Mutating a minibinder against transcription antitermination protein NusB

Target, NusB from candidate division WOR-3 bacterium: MGIAESRRVARELALMVVYCSKVKERLKARDCEKEVLSLLDEEDLQISKVDEEAKRFYKKLIDAYEEHKDKALELIGQHLERWEIERMNPLDLAILELGVCELLGIGDVTYKVTISEAVNLAKKFSSNRAPLLVNAVMDSIAKTLGLAQ

Starting binder: MARLDLNRASLRRFLDDPDDESLEALARDSGMTVDEVIAAIRAYGGDDARSRDFRRLLRIVIR

Backbone model:
């Protein structure tokens, strides 16, 4: 499995954890990780089949999320054309939070790859409209952060 | 508040084996129409309650 595919797997796992934490408001990301790993074991997907790069990148993603989630939410709210973060479904918000936390805290890939992979998550898991929203919001945030230089 | 007001046993059966019969049972057991069930699930982020990838996410939520 190539590095890009390993990191894509890591992003999918991290999305499951972040989504769980947003829907089950009482659970922290750490507790949701246990729920996700238990489910993957039951669903014939085992974390042990995930290569070392995926495990390493997953940990980076979760650490970045825990460190940067409040700033990410602030940026997302500032970059919506309508002030409707509270009306956003939890899956689209989880994708945006994870992607913006990657922009803020992880330098392993370019900001364009980060945005493209967030759009891919939206295409795979969310609605037909979500990829356009994710692309627009994250591109605007990347410009504010000076990454588009 | 993103909370599912769906019958848990019927929802789990639907997520395990999504077909028209299990969806109709979920609607009946939840006191809803099929369209209302689909709308309730869609509020969690998916277009189609039968999508395999989205169903994996929902299983986490109802555990």

All structures and binding effects described here are computed, not measured.

1. R56T + R63M changes the binder's C-terminal end. R56, in helix 4, only brushes target M16, L39 and L45. The terminal R63 forms salt bridges with target E35 and E42, hydrogen-bonds to S38, rests on L39 and has a backbone hydrogen bond to K24. Under these mutations, the interface is predicted to become stronger, and the mutant becomes the current lead. T56 makes the same light contacts as before. M63 trades the salt bridges and the S38 bond for packing against target E35, keeping L39 and K24. A backbone bond to target K24 also passes from binder I60 to V61, and I60 leaves target L39. Exposed salt bridges often gain little over contact with water, so packing may serve better here, though either mutation could be responsible.

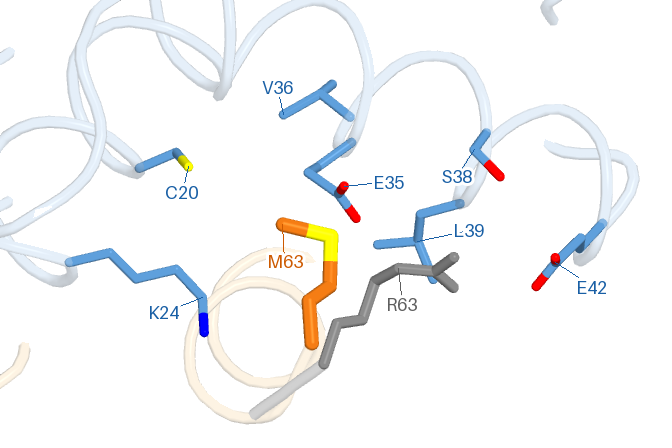
R63M beside target K24, E35, S38, L39 and E42, with the old side chain gray, the new one orange and target residues blue. Only one of the repeated predictions is pictured each time, with dashes for its possible hydrogen bonds; the text goes by what most predictions agree on, which may be fewer bonds.

2. R12E + D53K reverses two binder charges. R12, in helix 1, grazes target E43, while D53, in helix 4, lies against target K124 and F125. Against the current lead, the pair is predicted to lose heavily on binding and is dropped. No reliable bound structure emerges. A lysine at 53 may repel target K124, and a glutamate at 12 may repel target E43.

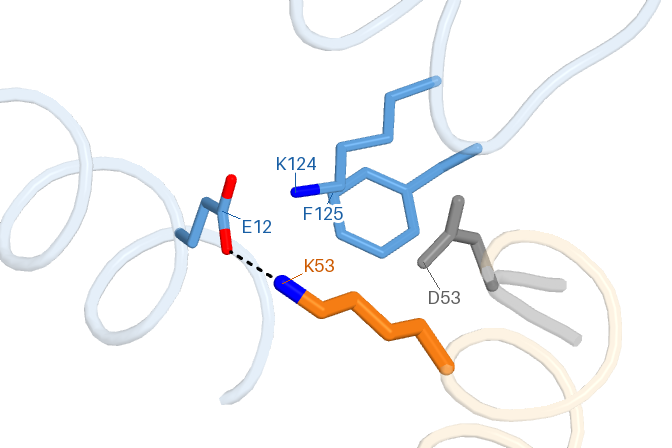
D53K with target E12, K124 and F125.

3. Y44M replaces a helix 3 tyrosine that leans on target V23 and makes a backbone hydrogen bond to target Y19. The binder bearing it underperforms the current lead in the prediction, so Y44 stays. Methionine keeps both contacts, but binder M63 loses its backbone bond to target K24. A flexible chain may fill this site less well than the rigid phenol ring.

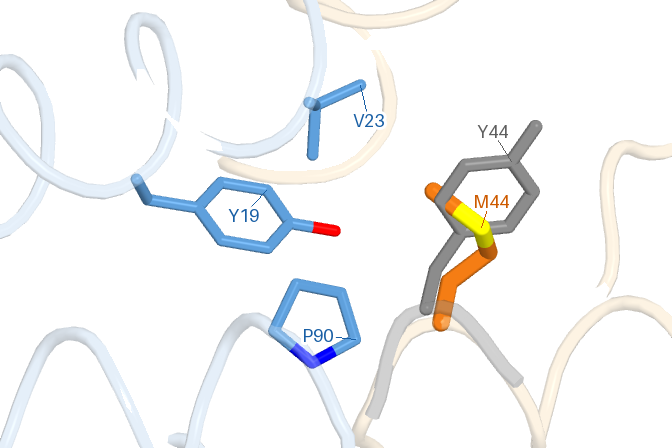
Y44M with target Y19, V23 and P90.

4. A2W enlarges a residue in the binder's N-terminal loop that has no lasting target contact. The mutant's predicted affinity is maintained, and the lead is unchanged. The tryptophan settles against target N89 and P90. Perhaps the cost of ordering a loose terminus cancels the added packing.

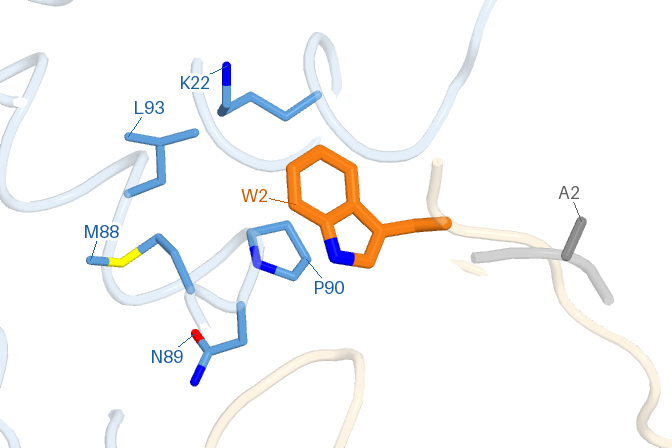
A2W near target N89 and P90, with the old binder laid onto the new pose.

5. M1N + D47N alters two binder loop residues. M1 touches target P90, and D47 sits against target S127 while hydrogen-bonding to the backbone of N128. The computed consequence is preserved binding, and neither mutation is kept. N1 lets go of P90, and N47 keeps S127 but loses the hydrogen bond. These lost contacts seem to contribute little overall.

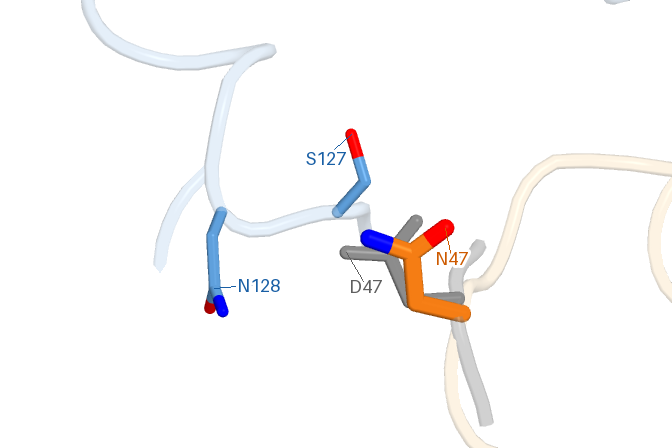
D47N with target S127 and N128.

6. L57H + L58S puts polar side chains into helix 4. L57 nestles among target Y19, L91 and F125, whereas L58 has no steady partner on the target. For this mutant, the predicted affinity declines sharply, and both leucines stay. The binder can no longer be placed with confidence. Histidine probably suits the hydrophobic patch poorly, and serine may weaken the helix.

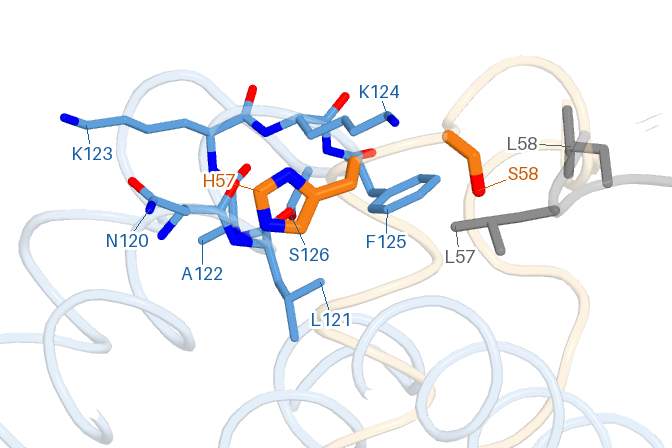
L57H + L58S laid onto the earlier design's pose, with target N120 through S126.

7. L57Y + I60P changes that same leucine along with binder I60, which contacts target M16, Y19 and C20. Under these mutations, the interface is expected to become much weaker, so the lead stands. There is no dependable pose to inspect. Proline lacks the amide hydrogen a helix needs, and tyrosine may be too bulky for the leucine site, so either could be the cause.

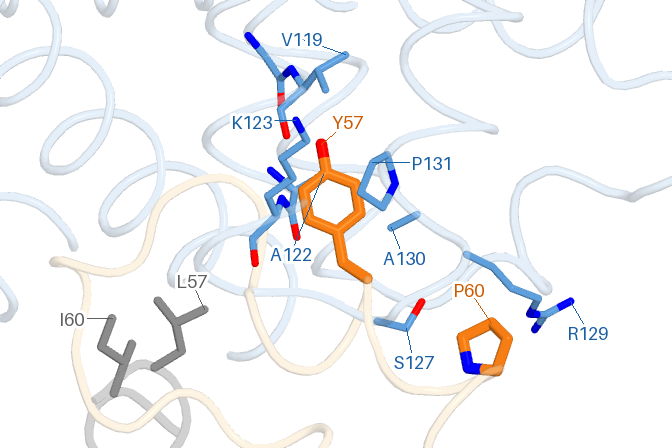
L57Y + I60P laid onto the earlier design's pose, with target residues including V119, A122, K123 and P131.

8. R52Q removes a charge from a helix 4 position with no persistent target contact. Against the current lead, it is predicted to lose on binding and is set aside. Glutamine makes no steady contact either, so the contacts do not explain the loss.

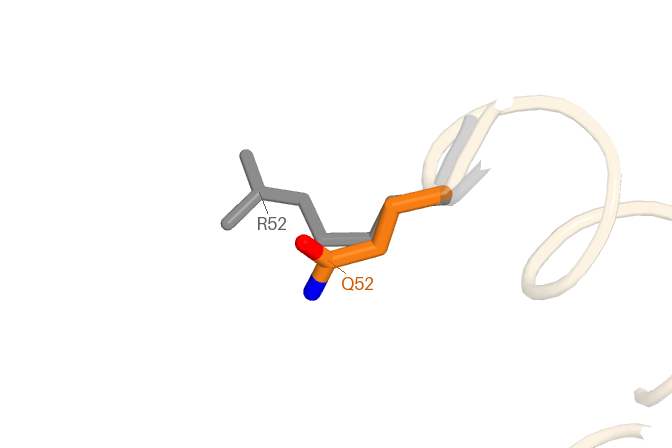
R52Q, with no target residue close enough to be drawn.

9. R12Q + Y44F neutralizes the arginine that grazes target E43 and removes the hydroxyl from the tyrosine beside target Y19 and V23. The binder bearing both is computed to underperform the current lead and is discarded. Q12 has no steady target contact, while F44 keeps the packing and the backbone bond. The hydroxyl or a weak attraction to E43 may matter, but this pair cannot separate them.

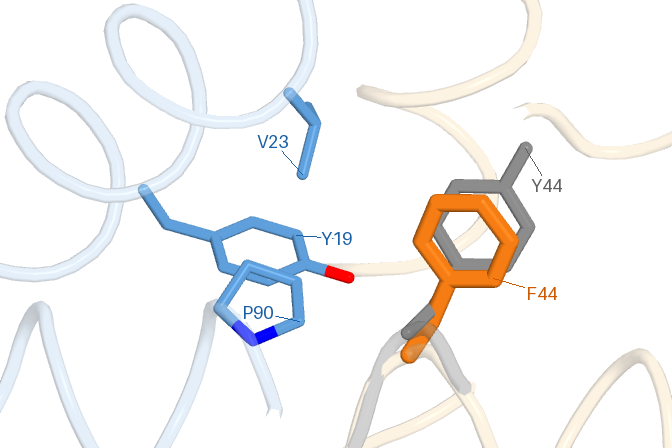
Y44F with target Y19, V23 and P90.

10. L58A + I62F changes two helix 4 residues on the margin of the interface: L58 makes no regular target contact, and I62 just reaches target K24. The mutant's predicted affinity decreases greatly, and it is not kept. Its position on the target is uncertain. These side chains may support the binder's own fold, which a cavity or an added ring could disturb.

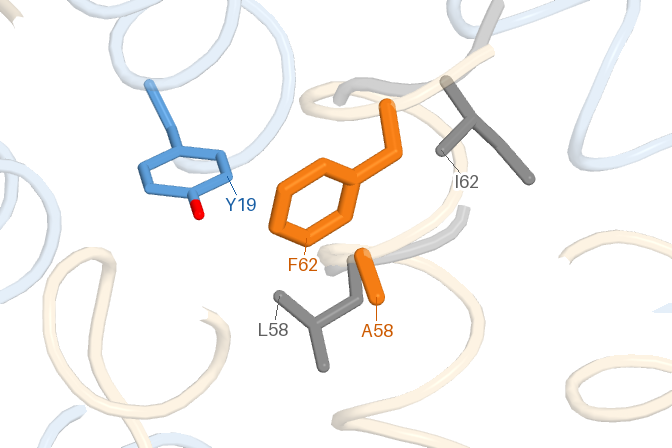
L58A + I62F with target Y19.

11. V61L lengthens a helix 4 residue that fits against target Y19 and V23 and has a backbone bond to K24. The modelled consequence is preserved binding, and the lead keeps valine. Leucine retains only V23, while binder I60 takes over the K24 bond and leaves target M16. The helix end appears able to adjust to a slightly larger aliphatic group.

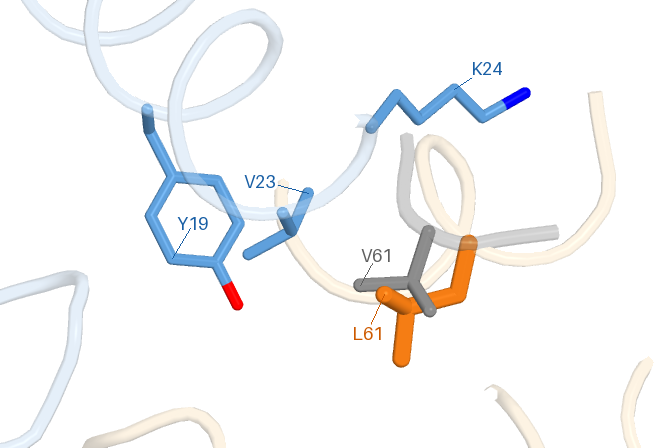
V61L with target Y19, V23 and K24.

12. L58I + V61A shortens that valine beside target Y19 and V23 and reshapes the noncontacting L58. For this mutant, the computed affinity declines, and the lead remains. A61 keeps the K24 bond but loses its packing, and I58 stays off the target. Binder F54 leaves target L91, although G45 gains a backbone bond to target S126 and M63 reaches target V36. Lost hydrophobic contact is a plausible cause, but L58I may contribute.

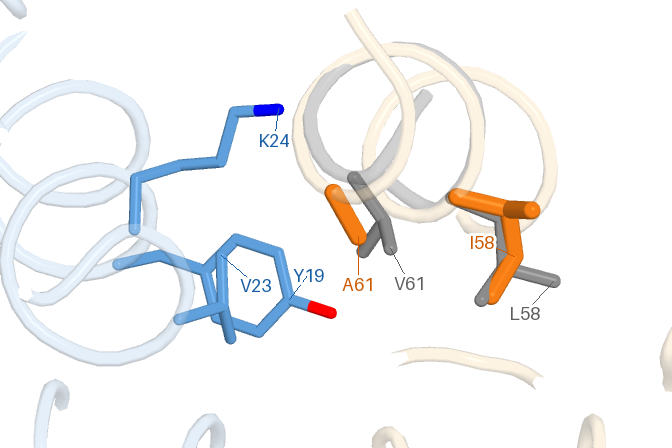
L58I + V61A with target Y19, V23 and K24.

13. A43L + G45T adds bulk where helix 3 runs into a loop. A43 lightly touches target N89 and P90, and G45 skims target N89 and L91. Under these mutations, the interface is predicted to become far weaker, and both are dropped. No trustworthy complex results. The larger side chains may crowd the target, or the turn may need glycine's backbone freedom.

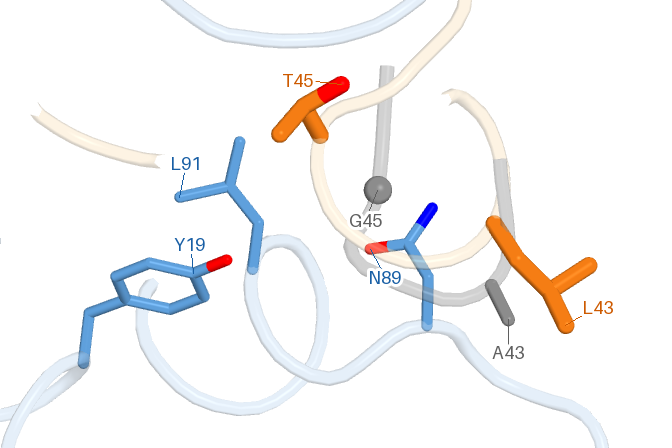
A43L + G45T with target Y19, N89 and L91.

14. D47G removes the loop side chain that rests on target S127 and hydrogen-bonds to the backbone of N128. Against the current lead, it is predicted to win on binding by a wide margin, and it becomes the new lead. G47 only skims target F125, S126 and S127, so added contact does not explain the gain. Since asparagine here brings no benefit in mutant 5, losing the charge is probably not enough. Glycine may relieve crowding or let the loop adopt a more comfortable shape.

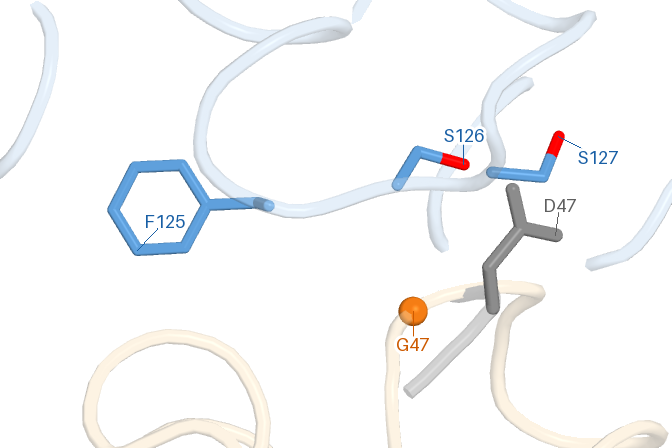
D47G near target F125, S126 and S127, with the old binder laid onto the new pose.

15. A2W + M63R enlarges the noncontacting A2 and replaces M63, which lies against target E35 and L39 with a backbone bond to K24. The binder bearing both is predicted to underperform the current lead and is not carried forward. W2 finds no steady contact this time. R63 regains its salt bridges to target E35 and E42 and its bond to S38, while binder I60 gains a backbone bond to target K24 but leaves Y19. Because A2W alone is neutral on the earlier lead, the arginine is the likelier cause, despite its extra polar contacts.

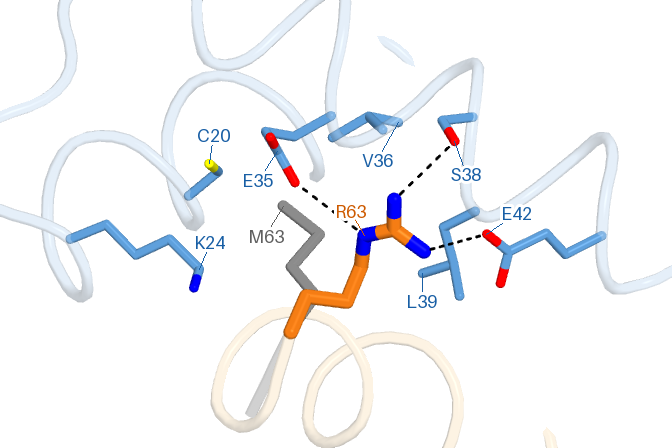
M63R with target K24, E35, S38, L39 and E42.

16. Y44M + M63R replaces the tyrosine at target Y19 and V23 and the methionine at target K24, E35 and L39. The mutant's predicted affinity decreases steeply, and the lead stands. M44 keeps the tyrosine's contacts and R63 restores the salt bridges, but binder T56 loses its packing with target M16, as does I60 with target Y19. Both mutations appear in earlier losses, so their penalties may add.

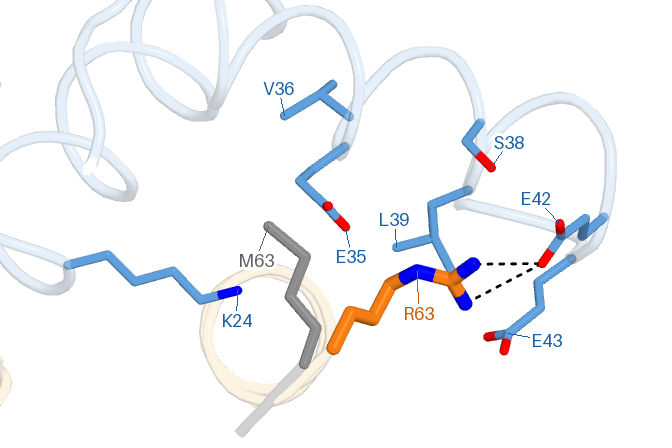
M63R with target K24, E35, L39, E42 and E43.

The best design overall is mutant 14, which carries D47G + R56T + R63M. It has a confidently modelled interface and is predicted to bind far better than the start.

Final binder: MARLDLNRASLRRFLDDPDDESLEALARDSGMTVDEVIAAIRAYGGGDARSRDFRTLLRIVIM

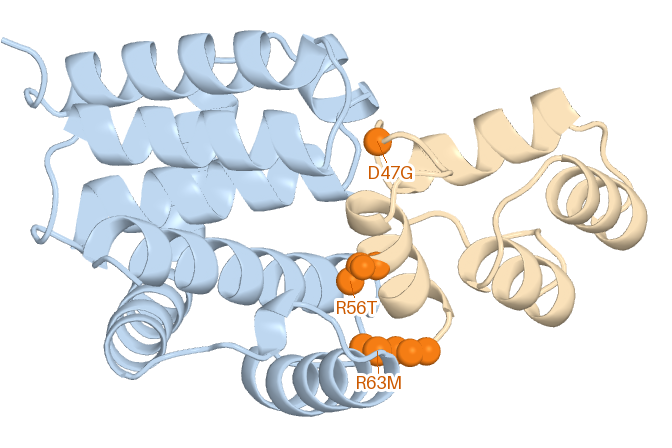
The final complex, with the target pale blue, the binder pale orange and side chains that differ from the start as orange spheres.

For this target, the predictions favor a hydrophobic face on binder helix 4. F54, L57, I60 and V61 together cover target M16, Y19, C20, V23, V36, L91 and F125, and leucine is tolerated at 61. Around them, binder D53 meets target K124 and F125, T56 meets target M16 and L45, and R59 forms a salt bridge with target E43. Outside that helix, they favor tyrosine at binder position 44, glycine at 47 (the clearest single gain), and probably methionine over arginine at 63. They also favor keeping binder R52, although it has no steady target contact.

The predictions disfavor polar or helix-breaking residues in the hydrophobic part of helix 4, added bulk at 43 and 45, reshaping of 58 and 62, and charge reversal at 12 and 53, though each of these warnings rests on paired mutations. Extra packing at the binder's N-terminus and extra salt bridges at its C-terminus bring no predicted benefit.